A helical minibinder against Blumeria Bgt-55084

The starting design is an 88-residue minibinder that lays its fourth helix across Bgt-55084, a protein from the powdery mildew fungus Blumeria. All structures and binding effects described here are calculated, and none has been measured.

Target sequence: MKFFCLTFISTFFGLLASVHASRYYQCQSGRLILFIDIMTRAQEIYRKVKDIDTNTQPGRNTVDGITISGSVGSGDLSYTGPFVPSFQTSNTYSIYINGITTDMYLSETTGSSTQDCTMGPPESHPPSNRVSDWTSLGG

Starting binder sequence: SAEEALQALKRGHAKAKNPELKKKIKIAAELQEKYVNGKITPEEVEELLKTLEEILEILKKKGGGYTKEEAEVIFWSRMFMKVYEELQ

Computed backbone of the complex, before any changes:
């Protein structure tokens, strides 16, 4: 198969081929949310809560809509905070971060139903020349 | 960010009392500084990632009771590793 034929086929299925970027969360609504946008928000969440001494200030479990559970001392620390997408939607999104393992989950709430988004299976990453751009977020 | 990870490693080094942990955090901080300055080689990135894993294993064996400095080393090291691995 010639290169032009492969390119044409990929462009014709462009919407499906766009999910071959393995750097997307895929939500039940069909929404795609960039991995880096989630990582950026996770860092913002941490910056907001790291300056609050939750170990010595009882009753301060919520900051700017961010819920803090557990502590570094107990080893079961977690954060849950909102993610506001760039697209217009009535759906709401939430990021869960395990503060010890950094495991992260993105959930989508549609009406009364909440479901985790999944990391897209297609292996597509930003070009390698963009890796340093992520490391310059906030510094 | 990479600079925040560097500062976390520097503070963690200054406060570490376990000699093995302190030594590994110093090595990681030196490599992280090369990364921040754009002077790190691919071989040194692999050494950085391996050293961060070793630091995290030592801290995991502690099992809790983390200081503020240890907690930020954990968070920024795991965040750096996760972003780097995903973007490969």
């Amino acid at each position: 198969m010639k290169f032009f034929c492969l390119t044409f086929i990929s462009t014709f299925f462009g919407l499906l081929a766009s999910v071959h970027a393995s750097r997307y969360y895929q939500c039940q609504s069909g929404r795609l949310i960039l991995f880096i946008d989630i990582m950026t928000r996770a860092q913002e969440i941490y910056r907001k809560v790291k300056d609050i001494d939750t170990n010595t200030q009882p009753g301060r479990n919520t900051v700017d809509g961010i819920t803090i559970s557990g502590s570094v001392g107990s080893g079961d620390l977690s954060y849950t905070g909102p993610f506001v997408p760039s697209f217009q939607t009535s759906n709401t999104y939430s990021i869960y971060i395990n503060g010890i393992t950094t495991d992260m989950y993105l959930s989508e709430t549609t009406g009364s139903s909440t479901q985790d988004c999944t990391m897209g299976p297609p292996e597509s990453h930003p070009p390698s020349n963009r890796v340093s751009d992520w490391t310059s977020l906030g510094g | 960010s990479a600079e925040e990870a560097l500062q976390a490693l520097k503070r963690g080094h200054a406060k570490a009392k376990n000699p093995e942990l302190k030594k590994k955090i110093k090595i990681a901080a030196e490599l992280q500084e090369k990364y921040v300055n754009g002077k790190i080689t691919p071989e040194e990135v692999e050494e950085l990632l391996k050293t961060l894993e070793e630091i995290l294993e030592i801290l995991k064996k502690k099992g809790g009771g983390y200081t503020k400095e240890e907690a930020e080393v954990i968070f920024w090291s795991r965040m750096f590793m996760k972003v780097y691995e995903e973007l490969q």

Along that helix, binder Phe75 and Trp76 meet target Tyr46, while binder Arg78, Met79, Lys82 and Val83 cover the region around target Met39, Thr102 and Met104. The binder's N-terminal end reaches target Gln43 and Arg47, and its loop residue Gly65 shares a backbone hydrogen bond with target Gly73. Mutations always refer to the binder, and each variant is compared with the working design, the best so far.

The first variant combines Arg78Glu and Lys82Pro. Arg78 hydrogen-bonds to the backbone of target Ile100, and Lys82 rests against target Thr102 and Met104. Computed binding goes down sharply, and no reliable binding mode emerges. The charge reversal could be responsible, as could proline, which interrupts a helix's hydrogen bonding.

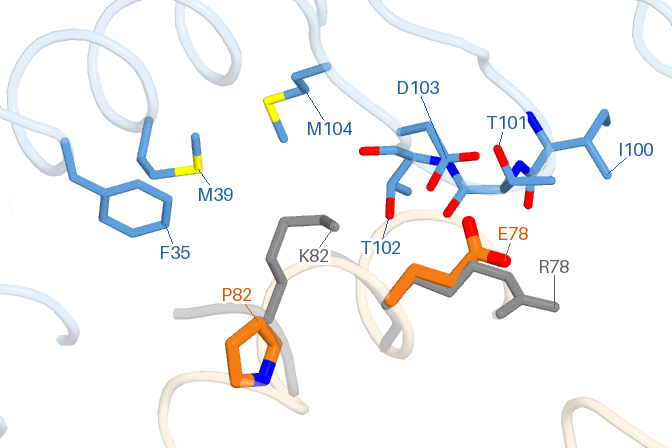
Arg78Glu and Lys82Pro overlaid on the earlier pose near target Ile100, Thr102 and Met104, with old side chains gray, new ones orange and target residues blue. These views use one predicted model apiece and draw its polar contacts as dashes; the text follows the consensus of the predictions, so the two can differ.

Lys82Asn alters the same lysine, alongside Leu87Tyr at a position without a stable target contact. The pair is strongly disfavored by the calculation, and its placement is uncertain. Asparagine may be too short and polar to replace the hydrocarbon stem of lysine.

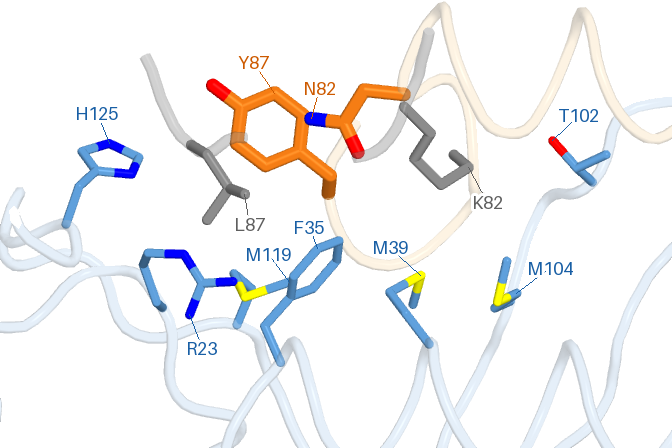
Lys82Asn and Leu87Tyr on the earlier pose, near target Phe35, Thr102 and Met104.

Ser1Thr changes a residue whose backbone bonds to target Gln43, and Phe75Ser replaces the ring lying against target Tyr46. Predicted affinity decreases steeply, leaving no well-defined complex. Since threonine retains the backbone groups, lost aromatic packing seems the likelier cause.

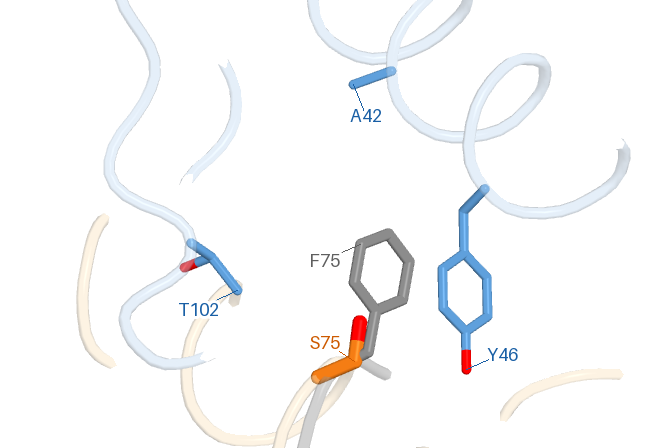
Phe75Ser on the earlier pose, beside target Tyr46.

Glu4Asp shortens the salt-bridge partner of target Arg47, while Glu86Leu replaces an acid touching target Phe35. This variant underperforms badly in silico and cannot be placed reliably. Leucine might suit an aromatic neighbor, but this site may also call for a charge.

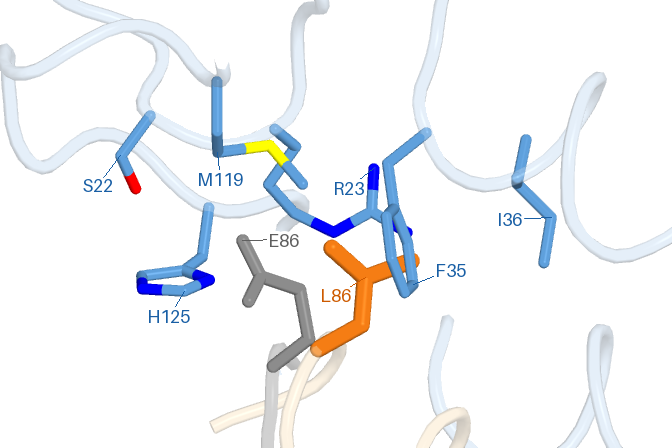
Glu86Leu on the earlier pose, near target Arg23 and Phe35.

Phe75Ile and Glu86Asp alter the contacts with target Tyr46 and Phe35, respectively. Together they are predicted to diminish binding greatly, with no dependable pose. Hydrophobicity and charge are conserved, which suggests that shape or reach matters.

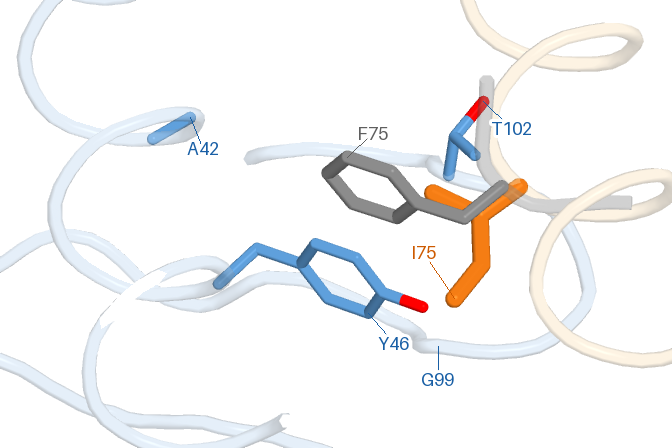
Phe75Ile on the earlier pose, near target Tyr46 and Gly99.

Arg78Lys, at the hydrogen bond to target Ile100, is next paired with Glu86Asp beside target Phe35. Computed binding again goes far down, and the binder's position is unresolved. Lysine keeps the charge but may not reproduce the hydrogen bonding of arginine's flat guanidinium group.

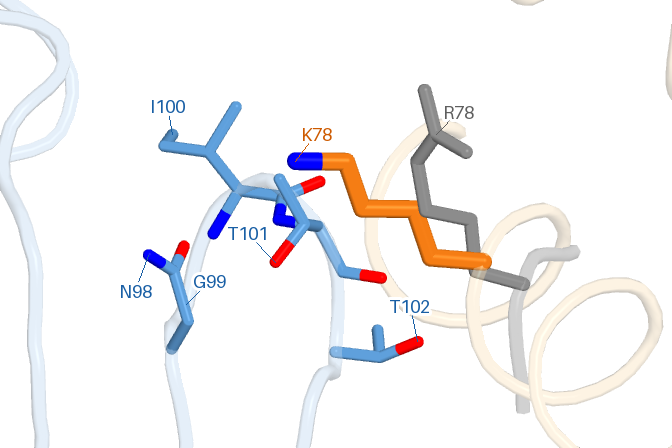
Arg78Lys on the earlier pose, beside target Gly99 and Ile100.

Ser1Gly, next to target Gln43, accompanies Lys82Pro over target Thr102 and Met104. The calculation heavily disfavors the combination and finds no convincing arrangement. Distortion of the binding helix by proline is a plausible explanation.

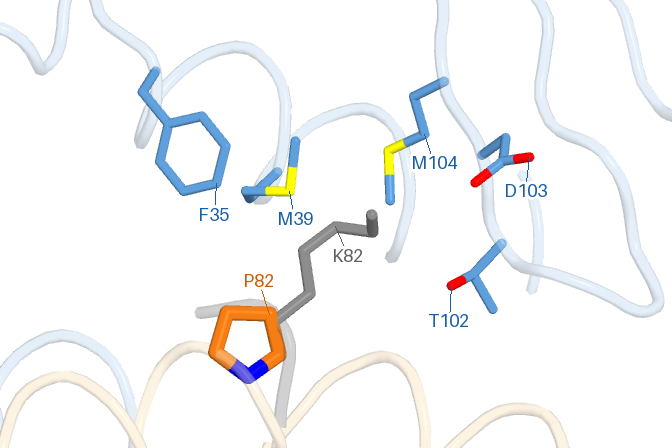
Lys82Pro on the earlier pose, near target Thr102 and Met104.

Arg78Lys and Lys82Gln change both basic residues facing the target stretch from Ile100 to Met104. A large decrease in predicted affinity follows, without a trustworthy pose. Both replacements suit helices, so lost side-chain interactions seem more likely than a damaged fold.

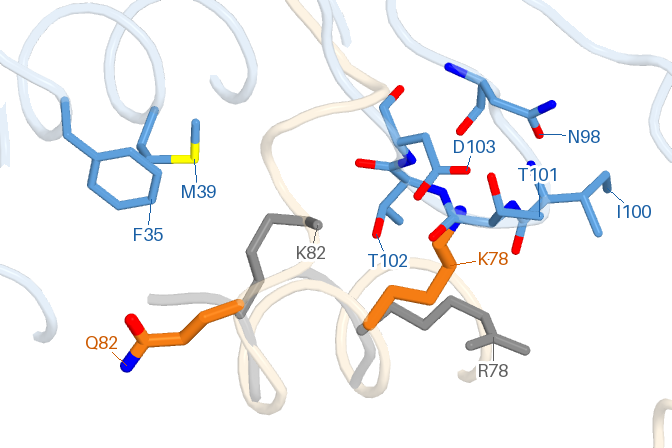
Arg78Lys and Lys82Gln on the earlier pose, near target Ile100 and Thr102.

Ala71Gly removes a methyl group touching target Val72, and Trp76Gln replaces a bulky ring against target Gln43 and Tyr46. The pair is predicted to boost binding substantially and becomes the working design. The Gly71 backbone now hydrogen-bonds to target Tyr46, Gln76 to target Gln43, and binder Lys82 to the backbone of target Thr102. Smaller residues may let the helix seat more closely, although neither mutation can be credited alone.

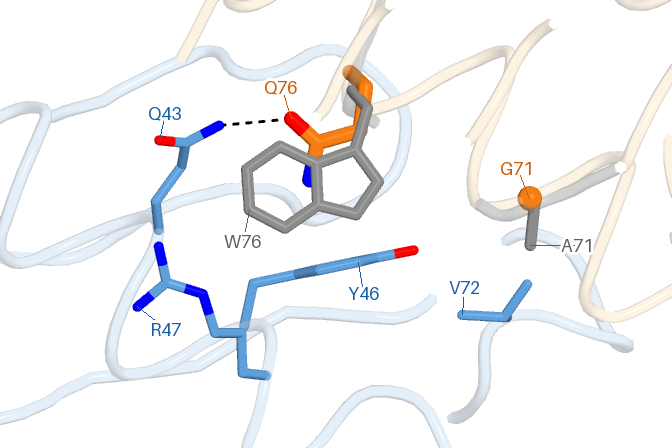
Ala71Gly and Trp76Gln with target Gln43, Tyr46 and Val72.

On this background, Met79Tyr and Lys82Gln replace two residues that both touch target Met39 and Thr102. The variant underperforms by a wide margin in silico. The binder adopts a different pose, with Tyr79 touching target Val19 and bonding to its backbone, and Gln82 against target Trp134. The original site may accommodate flexible methionine more readily than a rigid ring, or may depend on the lysine.

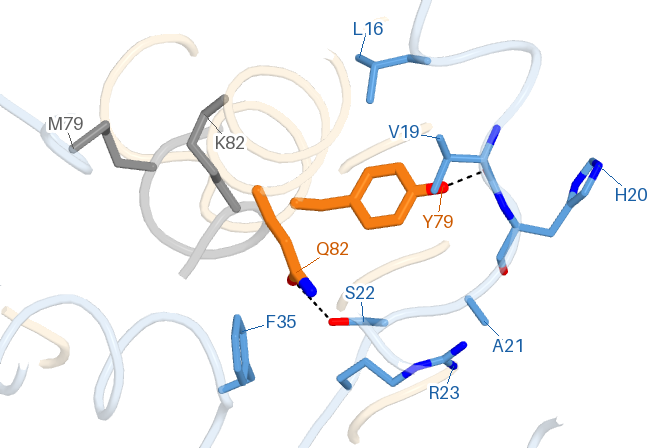
Met79Tyr and Lys82Gln near target Val19 and Phe35, with the old binder overlaid on the new pose.

Glu4Asp is now combined with Val83Ala. In the working design, Glu4 bonds to target Gln43 and Arg47, and Val83 contacts target Phe35 and Met39. Predicted affinity increases, and both mutations are carried forward. In a shifted pose, Asp4 keeps the salt bridge and Ala83 still meets Phe35. Binder Met79 and Lys82 gain contact with target Met104, while Lys82 gives up Phe35 and its hydrogen bond to Thr102. Reduced bulk may permit this resettling. Aspartate is evidently tolerated here, which points toward Glu86Leu as the earlier liability.

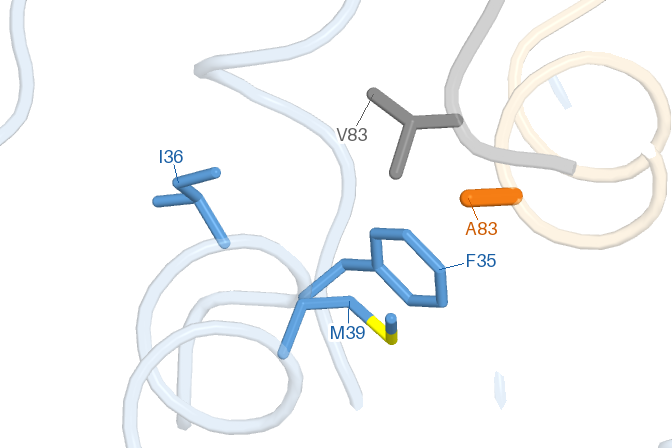
Val83Ala with target Phe35, Ile36 and Met39.

Val36Ile changes a second-helix residue with no lasting target contact, and Lys82Glu reverses the charge over target Thr102 and Met104. Computed binding goes down. Glu82 forms a salt bridge with target Arg23, but the pose moves, separating binder Glu86 from target Phe35 and bringing binder Glu72 near the similarly charged target Asp51. The new bridge apparently does not repay these costs.

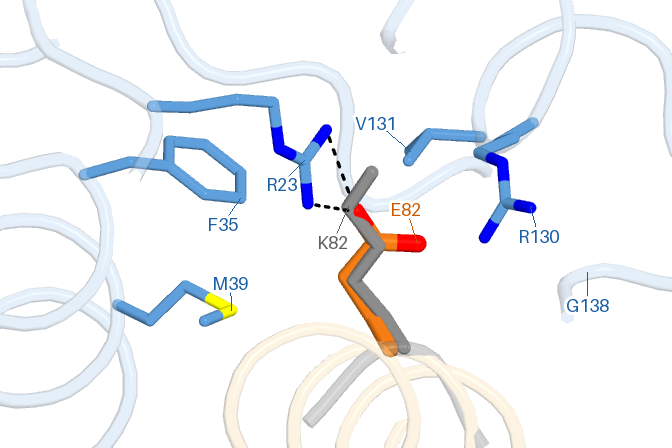
Lys82Glu near target Arg23 and Phe35, with the old binder overlaid on the new pose.

Lys68Gly removes a side chain that pairs with target Asp51 but also lies near target Lys50. With it, Phe75Tyr adds a hydroxyl to a ring now surrounded by target Tyr46, Leu77, Tyr79, Ile97 and Gly99. The variant is strongly disfavored by the calculation and has no settled orientation. The largely nonpolar pocket may reject a hydroxyl, while glycine sacrifices a salt bridge and could loosen the helix.

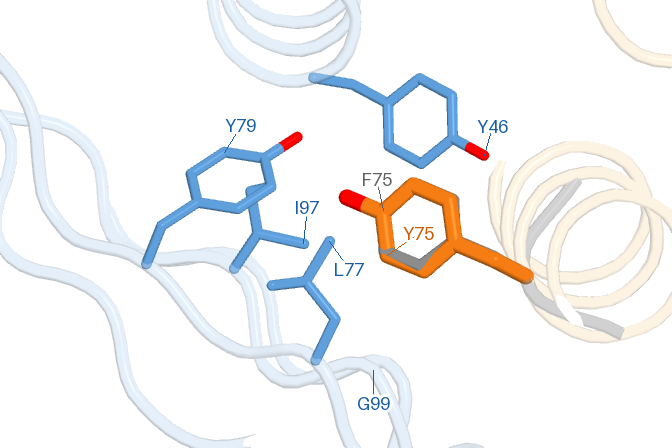
Phe75Tyr on the earlier pose, among target Tyr46, Leu77, Tyr79 and Ile97.

Glu72Tyr replaces the salt-bridge partner of target Lys50, and Leu87Asn changes a residue that now lies against target His20 and Phe35. These mutations are predicted to diminish binding severely, and no reliable contacts can be assigned. Losing a charge pair, a hydrophobic contact or both could account for this.

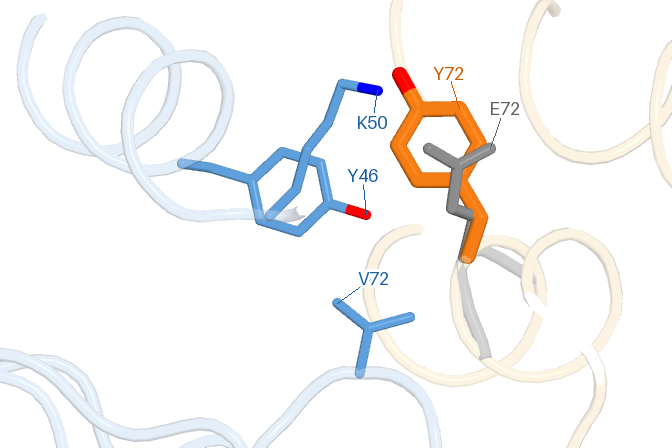
Glu72Tyr on the earlier pose, near target Tyr46 and Lys50.

Tyr66Phe alters a loop residue that lies along target Gly73, Ser74 and Gly75, while Lys82Phe puts a ring in place of the lysine over target Thr102 and Met104. Predicted affinity decreases markedly. The binder shifts, with Phe66 meeting target Val72 and Trp134, and Phe82 meeting target Met39. These nonpolar contacts seem to be poor substitutes for the previous fit.

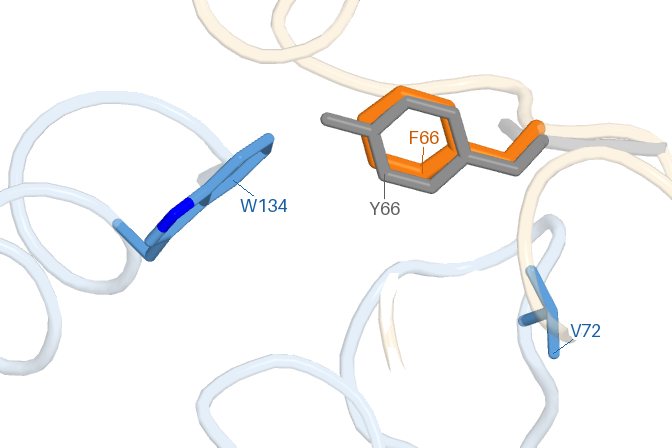
Tyr66Phe with target Val72 and Trp134, the old binder overlaid on the new pose.

Gln76Trp restores tryptophan where glutamine bonds to target Gln43, and Glu85Asp shortens an acid with no persistent target contact. Computed binding is essentially unchanged, so the working design is retained. Trp76 lies against target Gln43, Tyr46 and Arg47 in a shifted pose. Binder Lys60 and Ile74 reach target Trp134, while binder Phe75 loses target Ile97. Gains and losses may cancel, and glutamine does not appear essential at position 76.

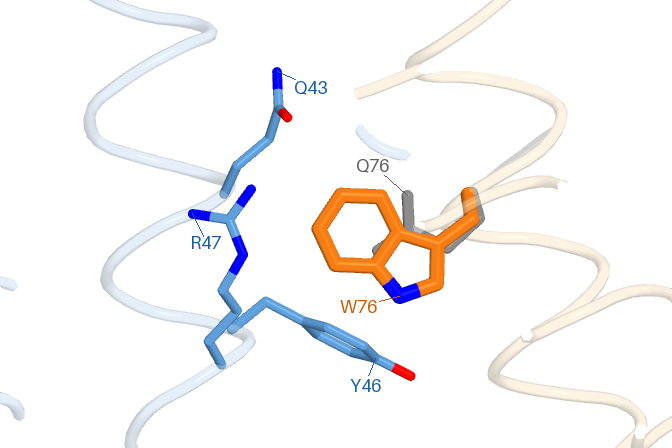
Gln76Trp with target Gln43, Tyr46 and Arg47, the old binder overlaid on the new pose.

The best design overall carries Glu4Asp, Ala71Gly, Trp76Gln and Val83Ala. It far outperforms the starting design in silico, and its interface is predicted with confidence.

Final binder sequence: SAEDALQALKRGHAKAKNPELKKKIKIAAELQEKYVNGKITPEEVEELLKTLEEILEILKKKGGGYTKEEGEVIFQSRMFMKAYEELQ

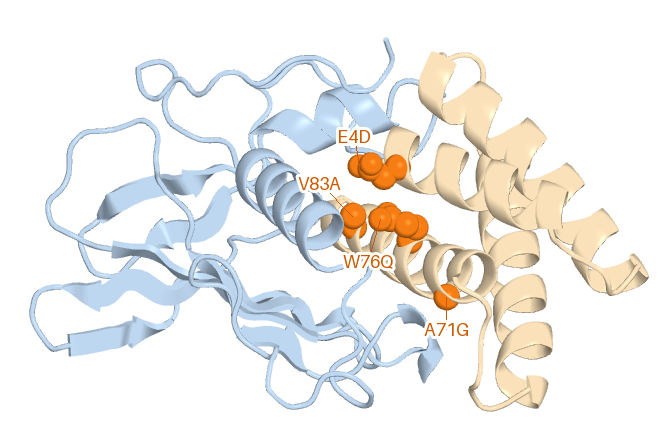
The final complex, with the target pale blue, the binder pale orange and side chains that differ from the start as orange spheres.

Because the mutations come in pairs, preferences at single positions remain inferences. The predictions favor a binder helix with phenylalanine at 75 in the pocket beside target Tyr46, arginine at 78 bonding to the backbone of target Gly75 and Gly99, and long, flexible Met79 and Lys82 over target Met104. At one end, binder Glu86 pairs with target Arg23 and joins Leu87 against target Phe35. At the other, binder Tyr66 lies along target Gly73 to Gly75, and binder Lys68, Glu72 and Asp4 complement target Asp51, Lys50 and Arg47, respectively.

Small residues at binder positions 71 and 83 feature in the favored variants, and position 76 appears to accept either glutamine or tryptophan. The calculations argue against proline in the binding helix, against replacing Lys82, and against even conservative substitutions at Phe75, Arg78 and Glu86.